# Editing an antibody Fv against ribosomal protein bL12

This site on bL12, a large ribosomal subunit protein from Buchnera aphidicola, posed a mixed chemical problem. A helix ended in a glycine-containing loop, exposing backbone groups among basic side chains and small nonpolar patches. An antibody covering it had to replace the hydrogen bonds that those groups would otherwise make with water.

Target sequence: MSITKEQILEAISEMSVMNVVDLITAMEEKFGVSASMSINSNNHNEKDLREEKTEFDIFLKVIGPNKVSVIKTVRSATGLGLKEAKDLVESAPTVLKENISKEDAESLKKTLEDVGAEIEIK

Starting Fv: VH: QVQLVQSGAEVKKPGASVKVSCKAFGYTFILDGIHWVRQAPGQGLEWVGWIAPITSTTNYAQKFQGRVTMTRDTSISTAYMELSRLRSDDTAVYYCARDNVETFSLDIWGQGTMVTVSS VL: DIQMTQSPSSVSASVGDRVTIACRASESVEDLLNWYQQRPGKAPQLLIYAASSLESGVPSRFSGSGSGTDFTLTINSLQPEDFATYYCQQSFSALSTFGGGTKLEIK

Backbone model:
């Protein structure tokens, strides 16, 4: 039983864009290589998918010397109420926000580092 | 020099939607949130909701949940409020206001946008 | 939601009078209570933030006090430009709310 390259291409051409993206991820895992795939589902970049995440988490590692300023910044940047922001910051090290874009994560990191917090983008 | 400038008055029929814009001048728009507050004729101020900076997380008053959408476009320093399925009791002046991150107060207000909903 | 109750709903006073306006929250808002003035036909303007802090450019005849659930705005020696409507607003919750307003009229 043999499957030709053309049969494989035909099978892939029947798949949804989402299913093709999932297949590429599975192939990268299986073969330990990176494929030409962008952060966007229909764009191809020559990068390792493990290195090219599309959603990021922001971790507050260390509050720093200005807890009140960190709480105010978290409240204003994330839309939390003041109580929720205080509780979240005081539970550090903790996730502040999940599943945000790289641009938003870097902006939030910069804003919080400006008031003395230690932030990690994961 | 710091100001918020809103789009012009709108007249709408019941069931329509309205989208009000709020353009910021003289400050760094992407770092501050925007609140929306309305005032029906002869009535008090009613908070509609706000959009947080950076993440664009929104919070809406319960009575507007499912009918209001707040967005922003940082490339043109503009916030938007869209209210759908309009009713006659949505007739009001709609204000945008800047959330001051240091004081948790609305320190800069737009001039208001009159939205009239009538058949 | 945190309900804000203002009293009185209106007050008549003369130039030079002292006026006190109350705002009560249905639950503690700590000191995150703001006061706004709205002159007829104008947008609201911030007077006081954090219960007692005077916004830049606001005359010293305005003062605020209180914490928790009970707050007061005081206007000493009323001027003609002070005849307006005054609103409190809590910013403690992610869902902010305004008081019903207090209209200050010329006697």
């Amino acid at each position: 039983m043999s499957i030709t390259k053309e049969q494989i291409l035909e099978a892939i051409s029947e798949m949804s864009v989402m299913n093709v993206v999932d297949l590429i991820t599975a192939m990268e895992e299986k073969f330990g290589v990176s494929a030409s795939m962008s952060i966007n589902s229909n764009n191809h970049n020559e990068k390792d998918l493990r290195e090219e995440k599309t959603e990021f988490d922001i971790f507050l590692k260390v509050i720093g010397p200005n807890k009140v300023s960190v709480i105010k910044t978290v409240r204003s940047a994330t839309g939390l109420g003041l109580k929720e922001a205080k509780d979240l910051v005081e539970s550090a090290p903790t996730v502040l926000k999940e599943n945000i874009s790289k641009e938003d994560a870097e902006s939030l990191k910069k804003t919080l580092e400006d008031v003395g917090a230690e932030i990690e983008i994961k | 020099q710091v100001q918020l400038v809103q789009s012009g008055a709108e007249v709408k029929k019941p069931g329509a939607s309205v989208k009000v814009s709020c353009k910021a001048f003289g400050y760094t728009f992407i770092l501050d949130g925007i609140h929306w507050v309305r005032q029906a004729p002869g009535q008090g101020l009613e908070w509609v909701g706000w959009i947080a900076p950076i993440t664009s997380t929104t919070n809406y008053a319960q009575k507007f949940q499912g009918r209001v959408t707040m967005t922003r476009d940082t490339s043109i320093s503009t916030a938007y409020m869209e209210l759908s399925r309009l009713r006659s009791d949505d007739t009001a002046v709609y204000y945008c206001a800047r959330d001051n991150v240091e004081t948790f107060s609305l320190d800069i207000w737009g001039q208001g946008t009159m939205v009239t909903v009538s058949s | 939601d945190i309900q804000m109750t203002q009293s009185p709903s209106s007050v008549s006073a003369s130039v030079g009078d002292r006026v006190t306006i109350a705002c009560r929250a249905s639950e503690s808002v700590e000191d995150l209570l703001n006061w706004y003035q709205q002159r007829p036909g104008k947008a609201p303007q911030l007077l006081i933030y954090a219960a007692s802090s005077l916004e830049s450019g606001v005359p010293s005849r305005f003062s605020g006090s209180g914490s928790g659930t009970d707050f007061t705005l005081t206007i000493n020696s009323l001027q003609p430009e002070d005849f307006a409507t005054y609103y409190c607003q809590q910013s403690f919750s992610a869902l902010s709310t305004f008081g019903g307003g207090t209209k200050l009229e010329i006697k």

All structures and outcomes here were computed predictions, with no experimental check. Numbering ran sequentially along each chain rather than by an antibody scheme.

At the start, the heavy chain's CDR-H2 loop covered target Ser76 to Gly79, CDR-H3 met target Lys72 and Arg75, and the light chain held target Leu82.

## Heavy Ala52Arg and Thr57Pro, light Ala94Arg

Heavy Ala52 and light Ala94 grazed the target's helix end and loop, while heavy Thr57 hydrogen-bonded to the backbone of target Thr78. Predicted affinity decreased sharply. No reliable pose emerged. The arginines may have been too bulky, or proline may have distorted CDR-H2.

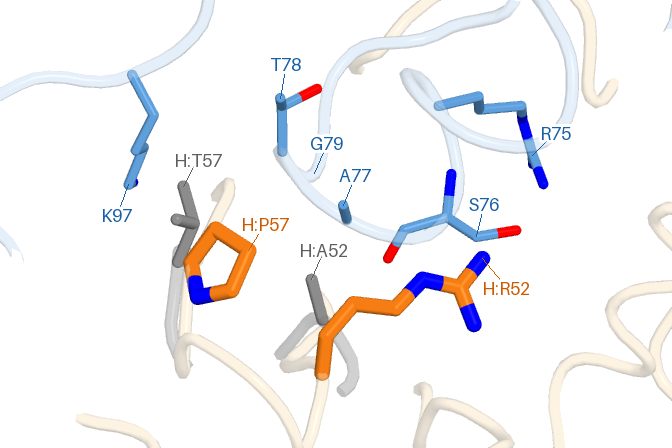
Heavy Thr57Pro and Ala52Arg near target Arg75 to Gly79, with the old binder laid onto the new pose (old side chains gray, new orange, target blue). The close-ups each come from a single predicted structure, whose polar contacts are dashed; the description keeps to bonds found in a majority of the models.

## Heavy Val101Trp, light Ala94Thr

Heavy Val101 rested on target Ser76, and light Ala94 skimmed the target loop. The design was about equal by the score and was not kept. Tryptophan lay against target Lys72, and threonine hydrogen-bonded to target Gly81 and Glu84, but these added bonds brought no net benefit.

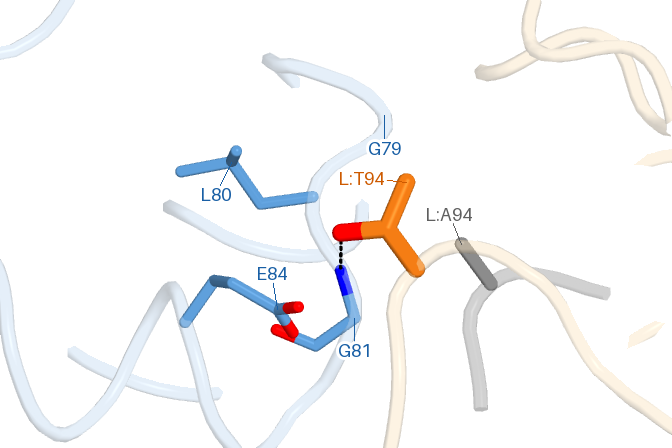
Light Ala94Thr beside target Gly79, Leu80, Gly81 and Glu84.

## Heavy Asp32His

Heavy Asp32, in CDR-H1, had no lasting target contact. Predicted affinity was essentially unchanged, so the starting design stayed. Histidine found no partner either, which probably explained the indifference.

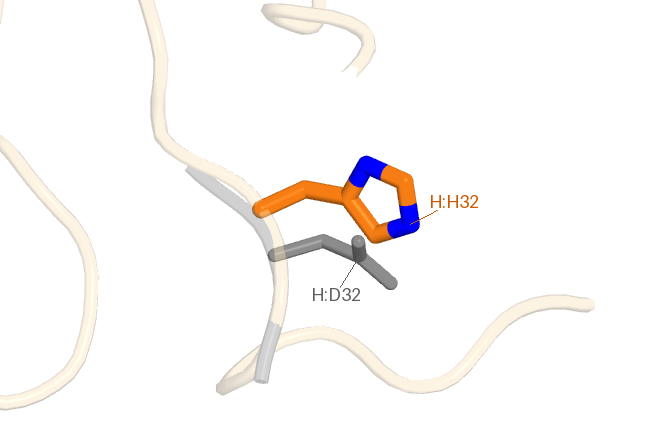
Heavy Asp32His, with no target residue close enough to draw.

## Heavy Asn59Tyr and Phe104Asp

Heavy Asn59 bonded to the backbone of target Gly79, and heavy Phe104 lay across target Lys72, Arg75 and Leu82. By the model, this design was far less likely to bind. Its placement was uncertain. Losing either the hydrogen bond or the aromatic packing could have been responsible.

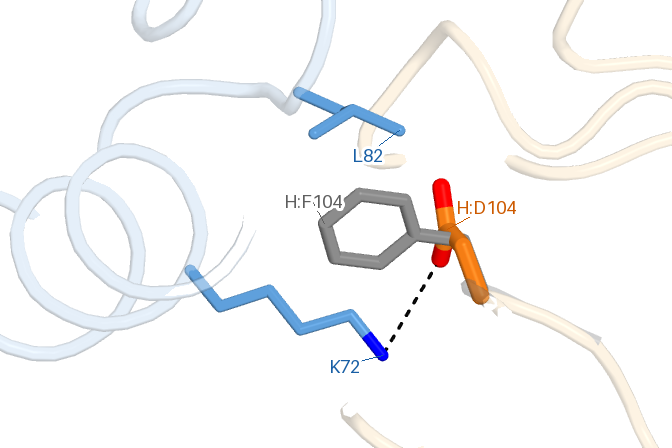
Heavy Phe104Asp near target Lys72 and Leu82, with the old binder laid onto the new pose.

## Light Ser91Trp

Light Ser91, in CDR-L3, only brushed target Arg75. Predicted affinity increased greatly, making this the best design so far. Tryptophan packed against that arginine, and the backbones of light Trp91 and Ser93 hydrogen-bonded to it. The ring plausibly steadied the arginine beside CDR-L3, outweighing the loss of its salt bridge to heavy Asp99.

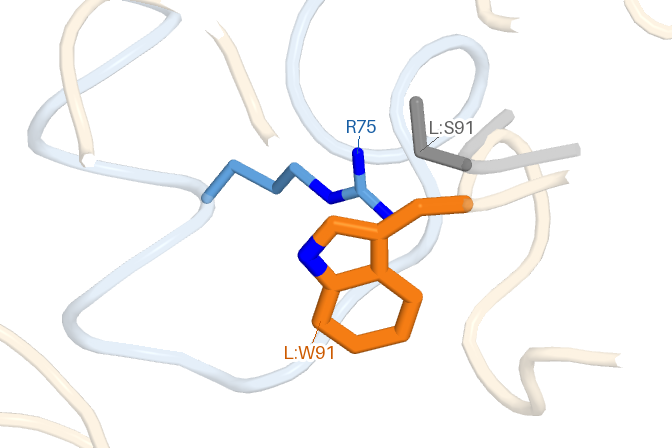
Light Ser91Trp beside target Arg75.

## Heavy Leu31Ile

Heavy Leu31 made no persistent contact with the target. The design proved about as likely to bind, by the model, and was set aside. Isoleucine, a similarly nonpolar isomer, also stayed unengaged.

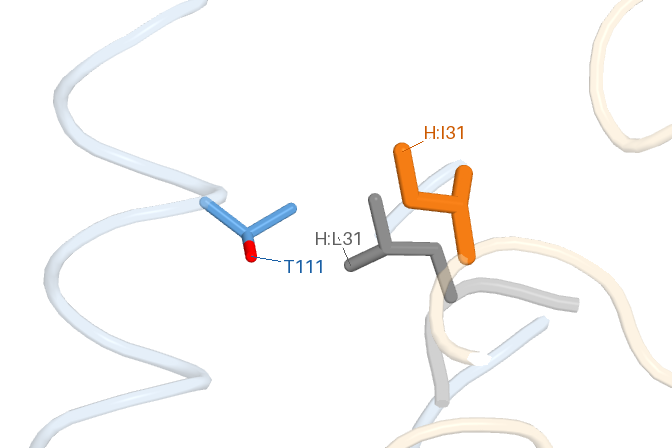
Heavy Leu31Ile near target Thr111.

## Heavy Pro53Ala and Thr57Ser, light Leu32Asp and Trp91Ser

Heavy Pro53 touched target Ser76, and heavy Thr57 now bonded to target Ala77 and Lys97. Light Leu32 and Trp91 covered target Leu82 and Arg75, respectively. Predicted affinity held roughly level, and the edits were dropped. Both light positions lost packing, while heavy Ala53 and Ser57 bonded to the backbones of target Ser76 and Thr78. Gains in CDR-H2 may have offset the losses.

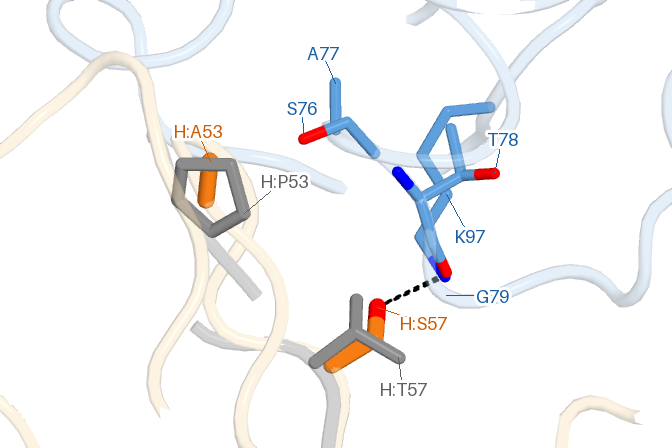
Heavy Thr57Ser and Pro53Ala with target Ser76 to Gly79 and Lys97.

## Heavy Glu102Val and Phe104Leu, light Trp91Asp

Heavy Glu102 bonded through its backbone to target Lys72, heavy Phe104 leaned on target Lys72 and Arg75, and light Trp91 covered that arginine. The result was far inferior by the score. Valine and leucine preserved their predecessors' contacts, and aspartate even formed a salt bridge with target Arg75. Possibly a charge pair could not replace two broad aromatic surfaces.

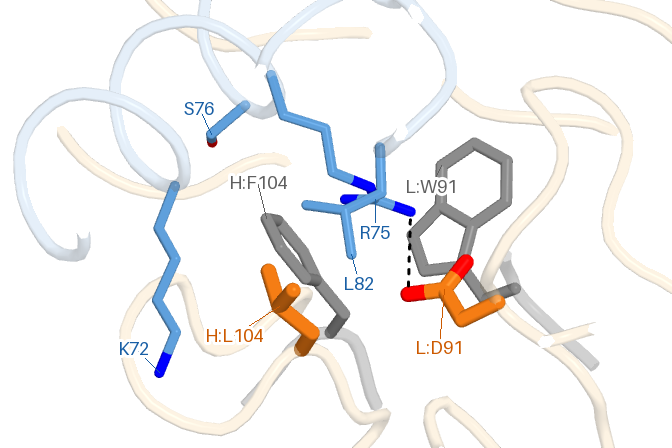
Heavy Phe104Leu and light Trp91Asp with target Lys72, Arg75, Ser76 and Leu82.

## Heavy Asp32His and Glu102Asp

Heavy Asp32 lacked a steady partner, and heavy Glu102 held target Lys72 through the antibody's backbone. A slight increase in predicted affinity made this the best design so far. The contacts were unchanged and did not explain the gain. Histidine alone had been neutral, though in an earlier background, so credit remained uncertain.

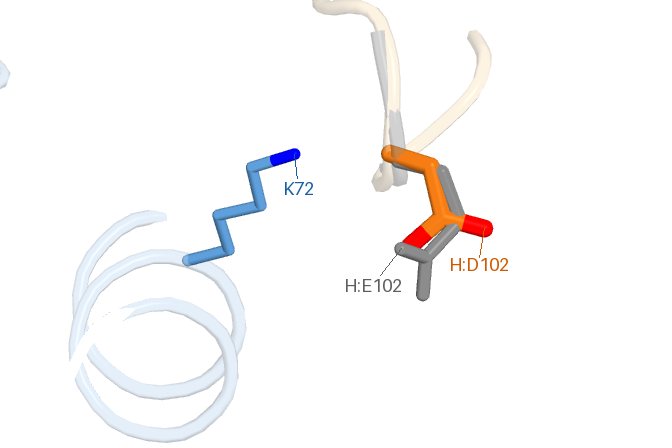
Heavy Glu102Asp beside target Lys72.

## Light Trp91Gly

Light Trp91 engaged target Arg75 with both ring and backbone. With glycine there, binding became much less likely, by the model. That backbone bond survived, but the packing disappeared, as did the arginine's bonds to light Phe92 and Ser93. Removing the entire side chain probably also loosened the loop.

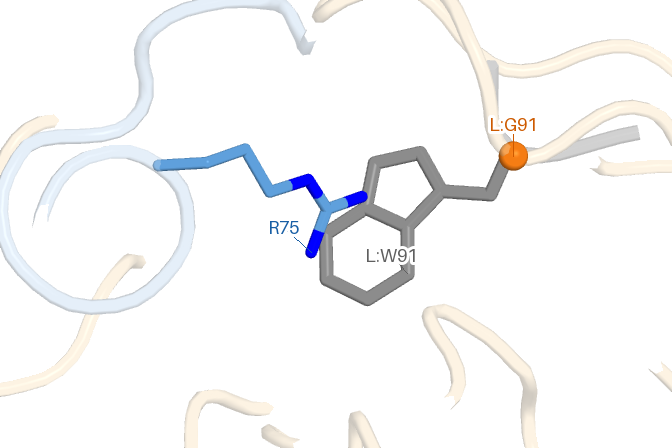
Light Trp91Gly beside target Arg75.

## Heavy Thr57Asp, light Trp91Ser

Heavy Thr57 hydrogen-bonded to target Ala77 and Lys97, while light Trp91 lay on target Arg75. A large decrease in predicted affinity followed. Aspartate formed a salt bridge with target Lys97, but the ring's packing was gone, and heavy Trp50, Ile54 and Thr55 each lost a packing contact. Weakening both chains' contacts together may have been the cause.

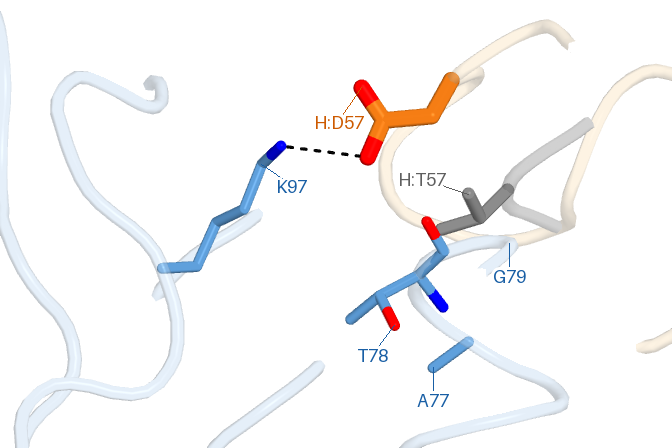
Heavy Thr57Asp with target Ala77 to Gly79 and Lys97.

## Heavy Ile54Asn, light Ala94Leu

Heavy Ile54 sat against target Leu108, and light Ala94 lightly touched target Arg75 and the adjoining loop. By the score, the design was greatly inferior. The model settled on no dependable pose. Asparagine may have suited the nonpolar patch poorly, or leucine may have crowded the loop.

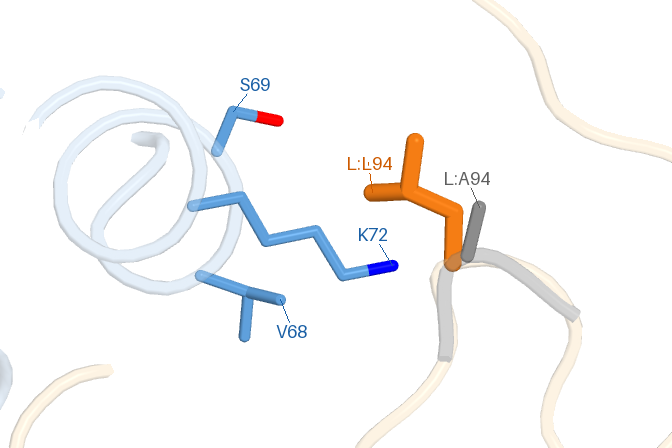
Light Ala94Leu near target Val68, Ser69 and Lys72, with the old binder laid onto the new pose.

## Heavy Pro53Gly and Thr55Phe, light Trp91Tyr

Heavy Pro53 rested on target Ser76, heavy Thr55 bonded to the backbone of target Ala77, and light Trp91 covered target Arg75. Predicted affinity decreased steeply. Tyrosine still packed against the arginine, and phenylalanine reached widely, including to target Ile100 and Leu108, but lacked threonine's hydrogen bond. That loss, glycine's flexibility or tyrosine's smaller ring could have mattered.

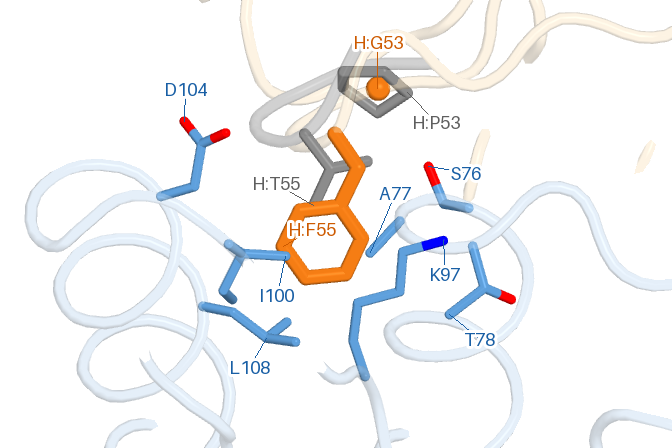
Heavy Thr55Phe and Pro53Gly with target Ser76 to Thr78, Lys97, Ile100, Asp104 and Leu108.

## Heavy Leu31Ile and Ser56Gly, light Trp91Ser

Heavy Leu31 and Ser56 had no stable target contacts, whereas light Trp91 still lay against target Arg75. This design was slightly superior by the score and became the best design so far. Serine kept the backbone bond to the arginine. The backbone of heavy Ile31 bonded to target Ser76, and heavy Ala52 and Ile54 closed on target Ala77. Glycine perhaps let CDR-H2 settle enough to compensate for the missing ring, although no design isolated that edit.

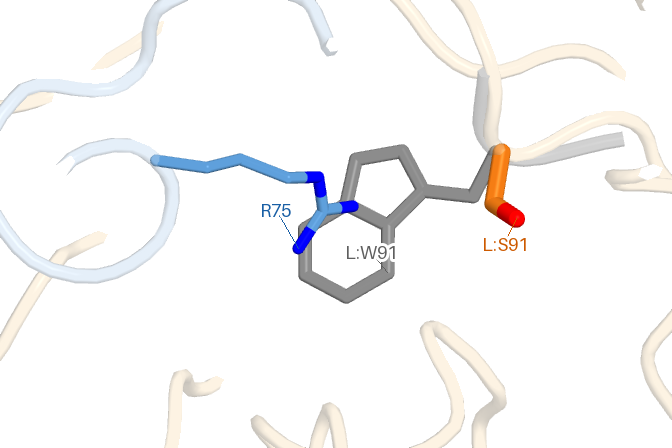
Light Trp91Ser beside target Arg75.

## Heavy Thr57Asp and Asp99Glu, light Leu32Val and Ser53Asn

Heavy Thr57 contacted target Thr78 and Lys97, and heavy Asp99 was again paired with target Arg75. Light Leu32 touched target Leu82, while light Ser53 had no steady partner. The model found binding slightly more likely, and all four edits were kept. Aspartate formed a salt bridge with target Lys97, glutamate maintained the one with target Arg75, valine only grazed target Leu82, and asparagine stayed unengaged. Charge pairing may have helped, but heavy Thr57Asp had also appeared in a far inferior design, so any benefit seemed to depend on context.

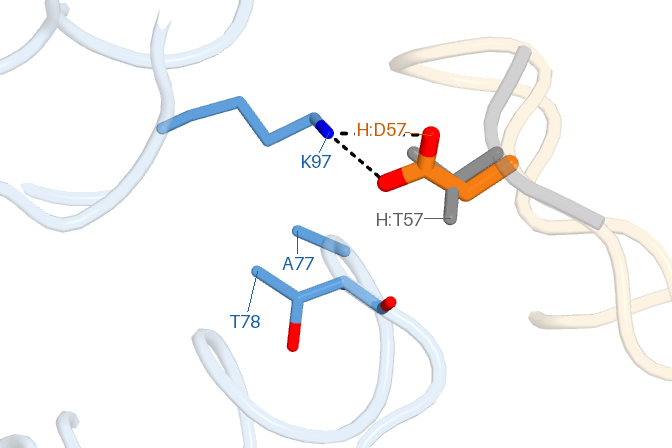
Heavy Thr57Asp with target Ala77, Thr78 and Lys97.

## The final design and what the target favored

The last design was the best overall, and far superior to the start by the score: VH: QVQLVQSGAEVKKPGASVKVSCKAFGYTFIIHGIHWVRQAPGQGLEWVGWIAPITGDTNYAQKFQGRVTMTRDTSISTAYMELSRLRSDDTAVYYCARENVDTFSLDIWGQGTMVTVSS VL: DIQMTQSPSSVSASVGDRVTIACRASESVEDVLNWYQQRPGKAPQLLIYAASNLESGVPSRFSGSGSGTDFTLTINSLQPEDFATYYCQQSFSALSTFGGGTKLEIK

It carried heavy Leu31Ile, Asp32His, Ser56Gly, Thr57Asp, Asp99Glu and Glu102Asp, with light Leu32Val and Ser53Asn.

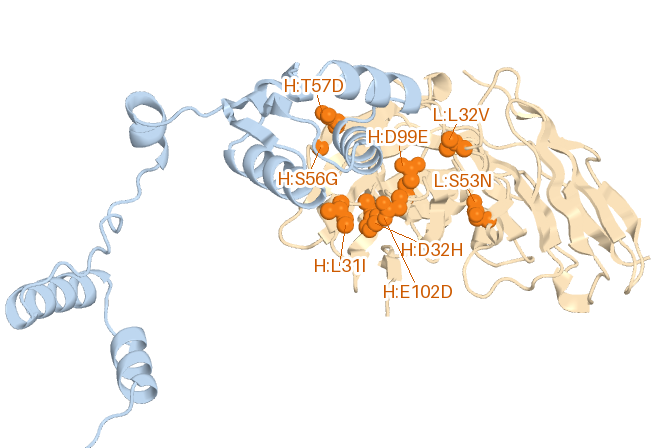
The final complex, with the target pale blue, the binder pale orange and side chains that differ from the start as orange spheres.

The predictions favored small polar side chains at heavy Thr55 and Asn59, bonding to the target's exposed backbone. Around them, nonpolar heavy Trp50 and Ile54 covered the helix end and target Leu108, while aromatic heavy Phe104 and light Phe92 met target Leu82. Acidic heavy Asp57 and Glu99 paired with target Lys97 and Arg75, and heavy framework Arg72 paired with target Asp104. Heavy positions 31 and 102 and light position 91 bonded through their backbones.

At light position 91, tryptophan gave the only large predicted gain, and returning to serine was tolerated only alongside added CDR-H2 contacts. The predictions disfavored glycine there. Less certainly, because the edits came in groups, they disfavored bulky replacements for heavy Ala52, heavy Thr55 or light Ala94, a polar replacement for heavy Ile54, and removal of the heavy Phe104 ring.